# Mutational analysis of a nanobody designed against ribonuclease VapC

The target was the bacterial ribonuclease VapC: MLVIDASALVLAVVDTTSRGAAVRQQLLSGVAAPHLVDAECGQALRGLVHRGVLPADRAATSLAAARDLVVQRYPVAPLQSRAWELRDNLSFYNATYVALAEVLDARLLTADRRLATAPGPECPIDLA

The starting nanobody, numbered sequentially along its chain, was: QVQLVESGGGLVQAGGSLRLSCAASGRTESIFIYGWFRQAPGKERESVAAILVAADIKHYADSVKGRFTISRDNSKNTVYLQMNSLKPEDTAVYYCAAYELRSDSYYDEADYWGQGTQVTVSS

Backbone model:
């Protein structure tokens, strides 16, 4: 079972090199995420458009692809207590993904090295 | 942990060409987007061109389309901006920028900036 965060999901839908292909291949068995992943992915893609580094039509296509790659979504409220315990080392957003991976006994896929090396998580974390 | 150093700026006549280079060093494997920005005196910094680490994904400001080309040399960790058919309006300090993939960042600002290189286009 694999949980994905917004950073790895964004990489999967915008990167057409072997790096992006490798991430997409890891997603073939299906991935899970908290519901907030859709908003975070949208906000990240919006940011790239506002910075002028990604065309708006490409970002819209990528957002739709990202939506379809996540096959199982989970509510955040049951994850709140564990995410709160992690607050000293992780942003609450990042802690929510970790909490889901721990509850599911799953690996977390992220493109963020700081999350991948942070103390506190009890799940395995793979750096994309 | 990433350093960006621009070079290749200078004075050129209108209609001429320049090639800017941006050498990236340090932990560059985390970089997702490289961009070129420019800032003319009294104006806000604006995006000129961007390249996703994938070499076939490029974006250009409308004002430079057809004249400027962004490219990357993987073996040298270097990003280029080829500027052709230069106009006096292209006069600015040009900056290289880099964006990391981060789980809780929404790309409001580039994570790394070079110090800039001056491009002056005389008529």
């Amino acid at each position: 079972m694999l949980v994905i965060d917004a950073s790895a999901l964004v990489l999967a839908v915008v990167d057409t090199t072997s790096r992006g292909a490798a991430v997409r291949q890891q997603l073939l068995s299906g991935v899970a995420a908290p519901h907030l992943v859709d908003a975070e992915c949208g906000q990240a893609l919006r940011g790239l458009v506002h910075r002028g580094v990604l065309p708006a039509d490409r970002a819209a296509t990528s957002l739709a692809a990202a939506r379809d790659l996540v096959v199982q979504r989970y509510p955040v409220a049951p994850l709140q207590s564990r995410a709160w315990e992690l607050r000293d080392n992780l942003s609450f957003y990042n802690a929510t993904y970790v909490a889901l991976a721990e509850v599911l006994d799953a690996r977390l896929l992220t493109a963020d090295r700081r999350l991948a090396t942070a103390p506190g998580p009890e799940c395995p974390i793979d750096l994309a | 942990q990433v350093q960006l150093v621009e070079s290749g700026g200078g004075l050129v006549q209108a209609g001429g060409s320049l090639r800017l280079s941006c050498a990236a060093s340090g932990r560059t494997e985390s970089i997702f987007i490289y961009g070129w920005f420019r800032q003319a005196p009294g104006k806000e910094r604006e995006s000129v061109a961007a390249i996703l680490v994938a070499a076939d994904i490029k974006h250009y400001a409308d004002s430079v389309k057809g004249r400027f080309t962004i490219s990357r040399d993987n073996s040298k960790n270097t990003v280029y901006l080829q500027m052709n058919s230069l106009k006096p309006e292209d006069t600015a300090v040009y900056y290289c920028a880099a964006y990391e993939l981060r789980s809780d960042s929404y790309y409001d600002e580039a994570d790394y900036w070079g110090q800039g290189t001056q491009v002056t286009v005389s008529s």

No experiments were involved, and all structures and binding effects were predicted by computation.

## CDR3 and the target helix around Ala44

The first candidate changed nanobody Ser105 to Trp, and its predicted affinity was far lower than that of the starting design, the initial reference. The serine, in CDR3, had only grazed target Ala44, and with tryptophan the model found no reliable binding mode. The position probably lacked room for an indole ring.

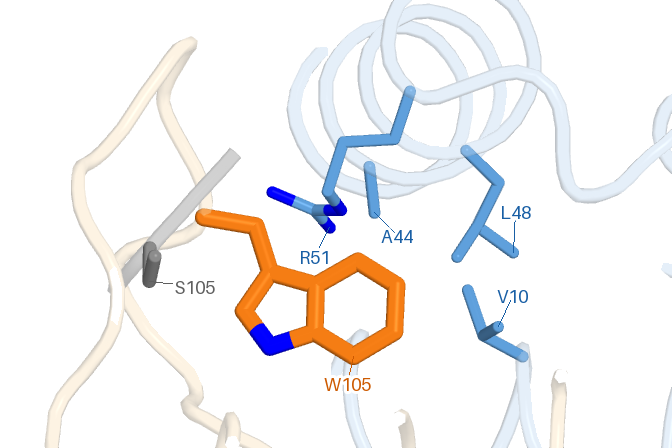
Ser105 to Trp, with the old side chain in gray, the new one in orange and target Val10, Ala44, Leu48 and Arg51 in blue. The close-ups each come from a single predicted structure, whose polar contacts are dashed; some don't hold up in repeat predictions, and the text doesn't count them.

Mutation of nearby Tyr107 to Asn made the nanobody less likely to bind, by the model. The tyrosine had rested on target Ala44, Gly47 and Leu48, whereas the mutant could not be placed with confidence. Alanine and glycine leave a shallow helical surface suited to a flat ring, which a short polar amide would presumably cover poorly.

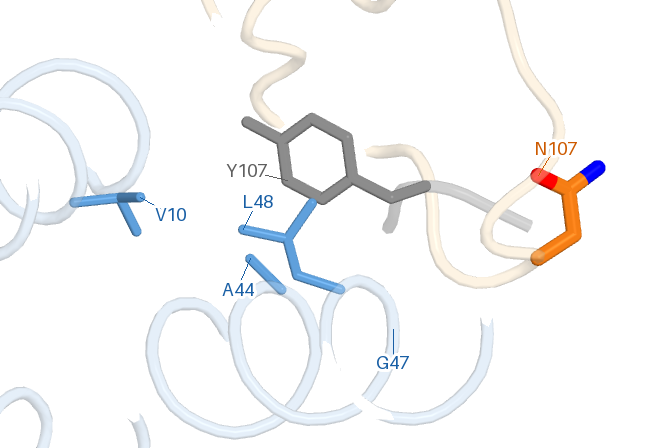
Tyr107 to Asn, overlaid on the reference pose, with target Ala44, Gly47 and Leu48.

## CDR1, CDR3 and the target's Arg113 and Arg114

In CDR1, Glu29 to Asp raised the predicted affinity, and this candidate became the reference. The glutamate had made only marginal contact with target Arg19. The aspartate formed a backbone hydrogen bond to that residue and a salt bridge with target Arg113, while nanobody Ile33 and Tyr107 gained contacts with target Arg51. Since the charge was unchanged, the shorter side chain apparently positioned its carboxylate better.

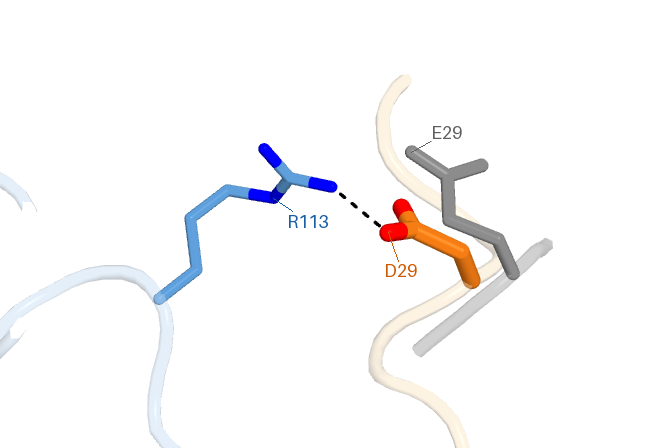
Glu29 to Asp, with target Arg113.

The CDR3 pair Leu101 to Ile and Arg102 to Asp was favored by the calculation and carried forward. Isoleucine kept the contacts with target Leu11 and Ala111 but lost that with Ser7. At position 102, an arginine close to target Arg114 gave way to an aspartate that formed a salt bridge with it. Turning repulsion into attraction plausibly outweighed two costs: the new carboxylate lay against target Asp112, and nanobody Ser103 lost its hydrogen bonds to target Asn94 and Asp112. Neither mutation was tested alone, however.

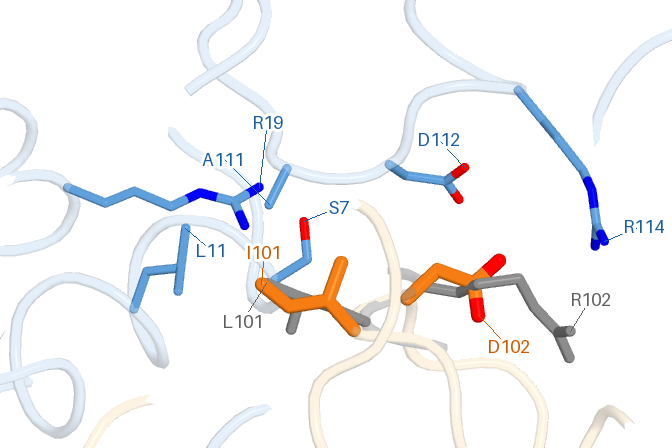
Leu101 to Ile and Arg102 to Asp, with target Ser7, Leu11, Ala111, Asp112 and Arg114.

Combining Asp102 to Glu with Asp104 to Thr lowered the predicted affinity sharply. In the reference, nanobody Asp102 had paired with target Arg114, and Asp104 had lain just within reach of it. The candidate had no dependable pose. A longer acid may have fitted poorly beside target Asp112, or the loss of a negative charge may have mattered.

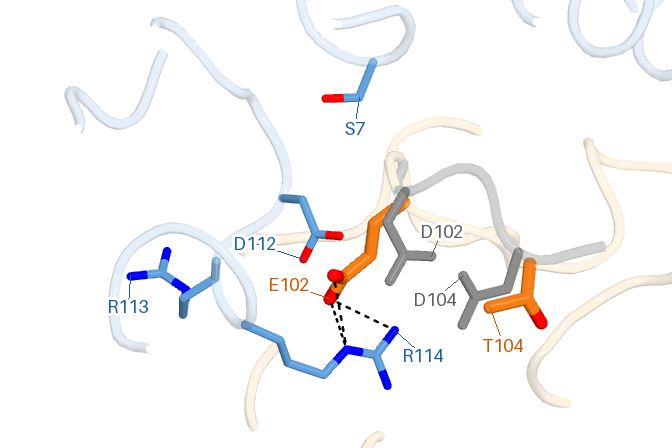
Asp102 to Glu and Asp104 to Thr, with target Asp112, Arg113 and Arg114.

## The aromatic residues of CDR3 and CDR1

With Tyr99 to Arg in CDR3, the nanobody was much less likely to bind, by the model. The tyrosine had both lain against target Arg51 and hydrogen-bonded to it, and no convincing complex emerged after its replacement. Arginine removed the ring and would have set one positive charge against another, a likely source of repulsion.

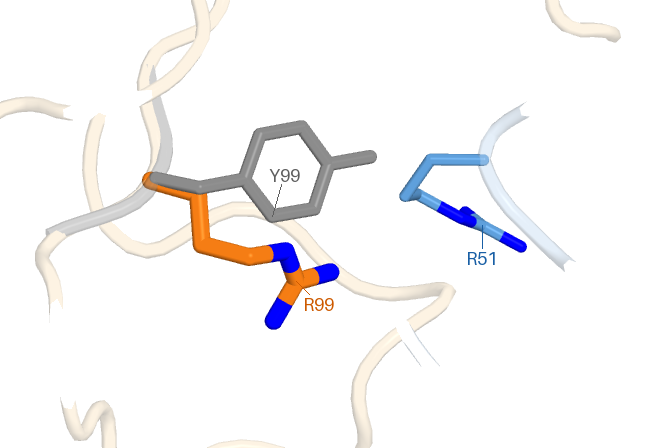
Tyr99 to Arg, overlaid on the reference pose, with target Arg51.

A candidate carrying Tyr106 to His and Tyr112 to His, both in CDR3, was strongly disfavored by the calculation, and its position on the target was uncertain. Tyr106 had hydrogen-bonded to target Glu40 and packed along Glu40, Gln43 and Ala44, whereas nanobody Tyr112 had no persistent target contact. The shorter reach of histidine at 106 offered the simpler explanation, although an effect of the other mutation on loop shape could not be excluded.

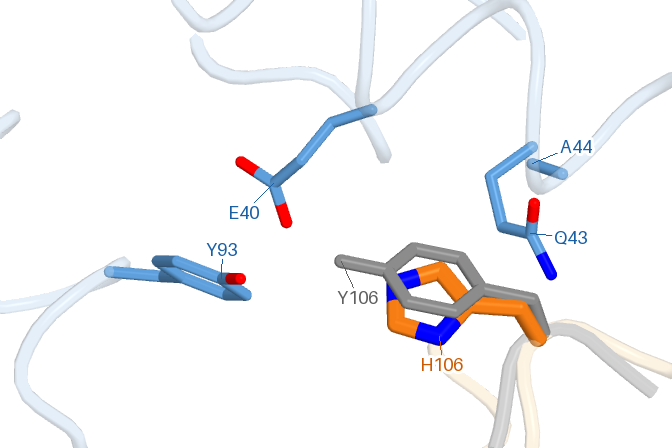
Tyr106 to His, with target Glu40, Gln43, Ala44 and Tyr93.

Phe32 to Ser in CDR1, together with Leu52 to Asn in CDR2, gave a far lower predicted affinity. Phe32 had occupied a hydrophobic patch formed by target Leu11, Val14 and Leu48, and Leu52 had met target Val53. The model could not settle on a pose with the two polar replacements, probably because they matched this nonpolar surface poorly.

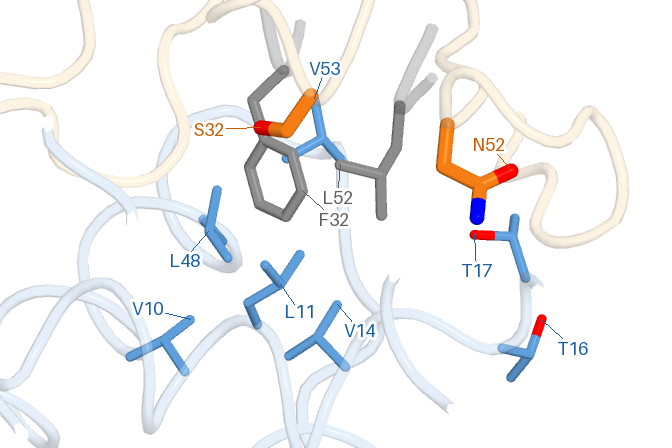
Phe32 to Ser and Leu52 to Asn, with target Leu11, Val14, Leu48 and Val53.

## CDR2, CDR3 and the target surface around Thr16 and Val53

The CDR2 mutation Ala55 to Thr was heavily disfavored in the calculation. Alanine had brushed target Thr16, while threonine pressed against target Asp15, and elsewhere nanobody Asp102 lost its packing with target Asp112. A larger residue may have shifted the nanobody, but these modest contact changes did not explain the size of the loss.

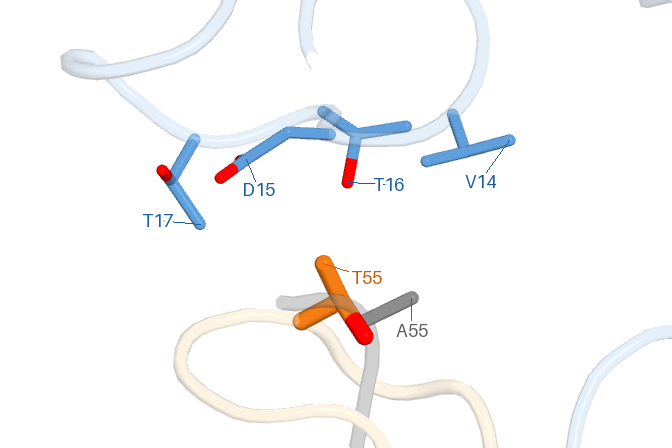
Ala55 to Thr, with target Val14, Asp15, Thr16 and Thr17.

When Glu100 to Leu was combined with Tyr107 to Asn in CDR3, predicted affinity fell steeply. Glu100 had formed a salt bridge with target Arg114, and Tyr107 had covered target Ala44, Gly47, Leu48 and Arg51. No reliable arrangement was found for the mutant. The result agreed with the earlier cost of Asn107 alone, but left the contribution of Leu100 unresolved.

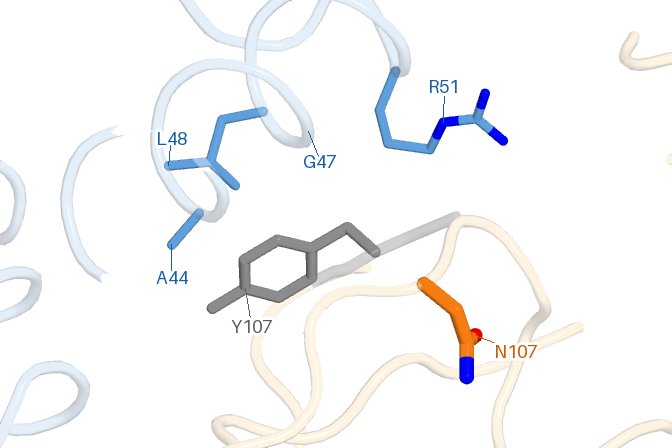
Tyr107 to Asn, overlaid on the reference pose, with target Ala44, Gly47, Leu48 and Arg51.

When Glu100 to Leu was combined with Ile57 to Leu in CDR2, predicted affinity rose, and both mutations entered the reference. Leu57 retained the contact with target Val53 and also reached target Leu54. Leu100 gave up the salt bridge with target Arg114 and made no lasting contact in its place. Elsewhere, nanobody Phe32 gained contact with target Val10, and nanobody Ala54 formed a main-chain hydrogen bond with the backbone of target Thr16. The salt bridge was thus dispensable in this setting, and a closer overall fit may have explained the gain, though neither mutation could be credited separately.

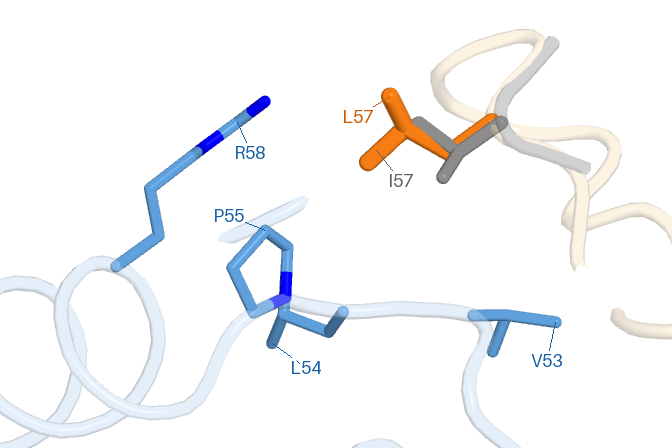
Ile57 to Leu, with target Val53, Leu54, Pro55 and Arg58.

Ile33 to Val in CDR1, paired with Tyr99 to Gly in CDR3, left the nanobody far less likely to bind, by the model. Ile33 had contacted target Leu48, Arg51 and Val53, and Tyr99 had engaged the same arginine. The candidate lacked a well-defined pose. Shortening both side chains probably stripped packing from around Arg51, and glycine may also have loosened CDR3.

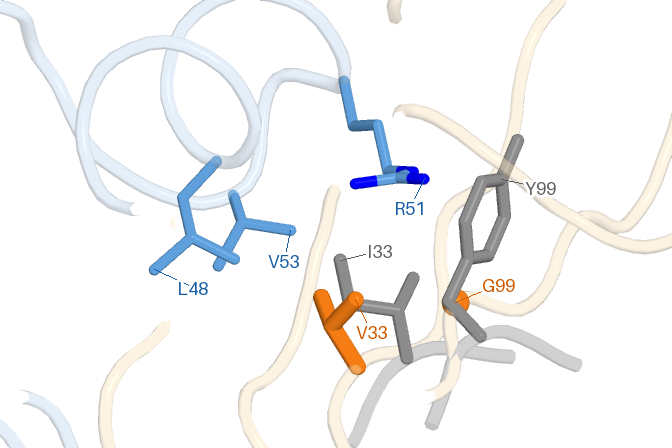
Ile33 to Val and Tyr99 to Gly, with target Leu48, Arg51 and Val53.

Ser30 to Leu in CDR1 and Ala55 to Glu in CDR2 were, as a pair, strongly disfavored by the calculation. Position 30 remained at the fringe of target Arg113. Where alanine had only skimmed target Val14 and Thr16, Glu55 lay against Thr16 and formed a salt bridge with target Arg58. However, nanobody Asp29 lost its salt bridge with target Arg113, and Phe32 lost contact with target Val10 and Val14. As with Thr55, a local gain coincided with losses elsewhere, suggesting that bulk at 55 disturbed the fit, although Leu30 may have contributed.

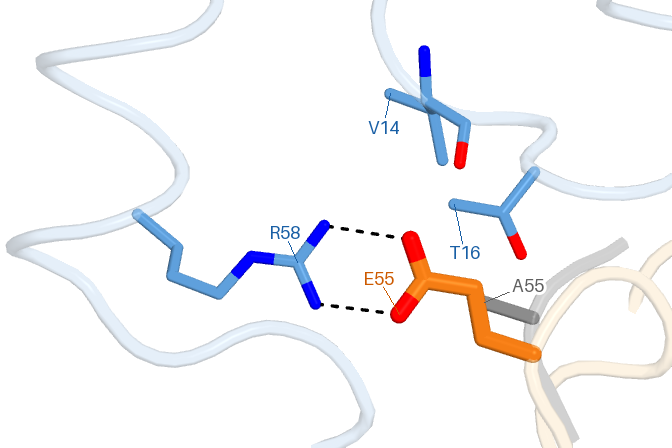
Ala55 to Glu, with target Val14, Thr16 and Arg58.

## The nonpolar surface from target Leu11 to Val53

Changing CDR3 residue Ile101 to Tyr produced a much lower predicted affinity. Isoleucine had contacted target Leu11 and Ala111. Tyrosine kept Leu11 but left Ala111, instead reaching target Arg19 and hydrogen-bonding to target Asp15. These new interactions apparently did not compensate for the fit of a compact aliphatic side chain.

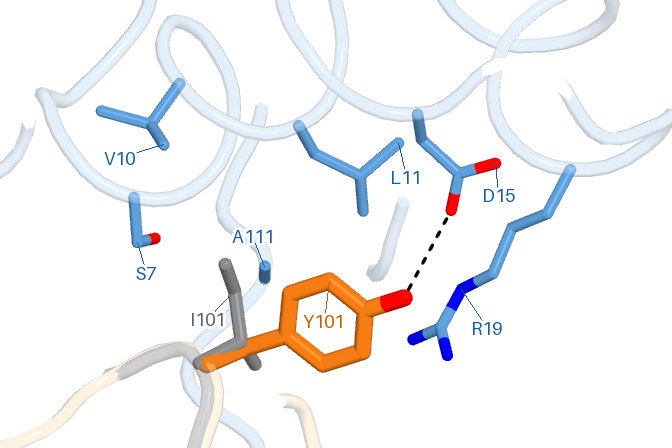
Ile101 to Tyr, with target Leu11, Asp15, Arg19 and Ala111.

In CDR1, Ile33 to Trp made binding far less likely, according to the model. Isoleucine had sat among target Leu48, Arg51 and Val53, and the tryptophan mutant could not be positioned reliably. Hydrophobic character alone seemed insufficient here, with the indole probably too large for the space.

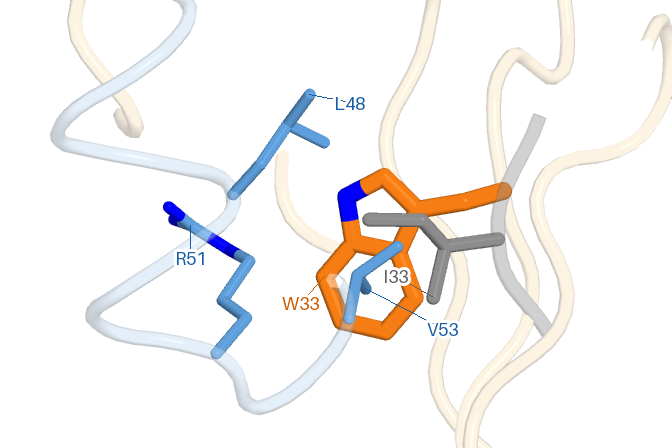
Ile33 to Trp, with target Leu48, Arg51 and Val53.

With Leu52 to Ser in CDR2 and Tyr99 to Trp in CDR3, predicted affinity dropped far below that of the reference. Ser52 still touched target Val53, and Trp99 still lay against target Arg51, but without the hydrogen bond made by tyrosine. Nanobody Asp108 gained a salt bridge with target Arg46. The missing hydrogen bond, the smaller nonpolar surface at 52, or both could have accounted for the loss.

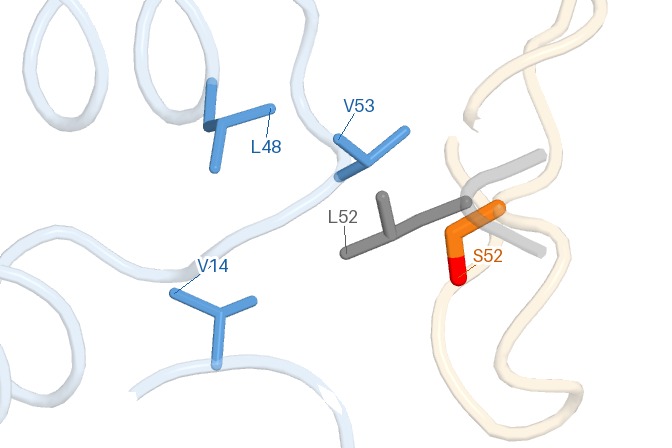
Leu52 to Ser, with target Val14, Leu48 and Val53.

## The interface as a whole

The best design carried Glu29 to Asp, Ile57 to Leu, Glu100 to Leu, Leu101 to Ile and Arg102 to Asp. Its predicted affinity was far higher than that of the starting nanobody, and its interface was modelled with confidence.

Its sequence was: QVQLVESGGGLVQAGGSLRLSCAASGRTDSIFIYGWFRQAPGKERESVAAILVAADLKHYADSVKGRFTISRDNSKNTVYLQMNSLKPEDTAVYYCAAYLIDSDSYYDEADYWGQGTQVTVSS

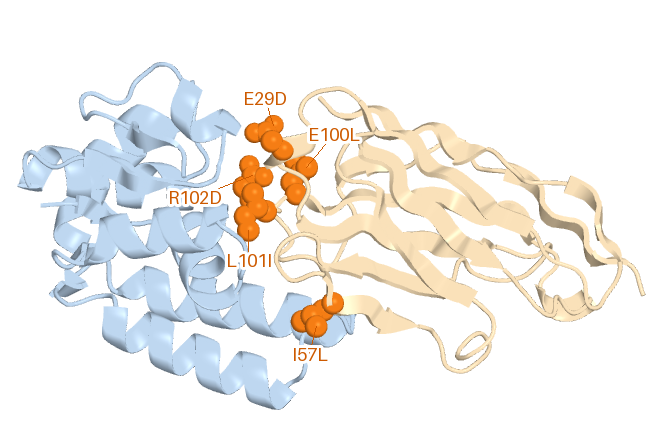
The final complex, with the target in pale blue, the nanobody in pale orange and the side chains that differ from the start as orange spheres.

Overall, the predictions favored a binder that covered the target's nonpolar surface with closely fitting side chains. Nanobody Phe32 met target Val10, Leu11, Val14 and Leu48, aliphatic residues at 33, 52 and 57 surrounded target Val53, and Ile101 contacted target Leu11 and Ala111. Tyrosines were preferred at nanobody position 99 against target Arg51, at 106 against target Glu40, and at 107 over target Ala44 and Gly47. Aspartates at nanobody positions 29 and 102 complemented target Arg113 and Arg114, with Asp104 also pairing with the latter. Several of these preferences rested only on paired mutations.

The calculations argued against large rings at nanobody positions 33, 101 and 105, larger replacements for Ala55, a positive charge facing target Arg51, and small or polar substitutes for the contacting aromatic residues. They gave no support to adding a hydrogen bond or salt bridge at the expense of this nonpolar fit.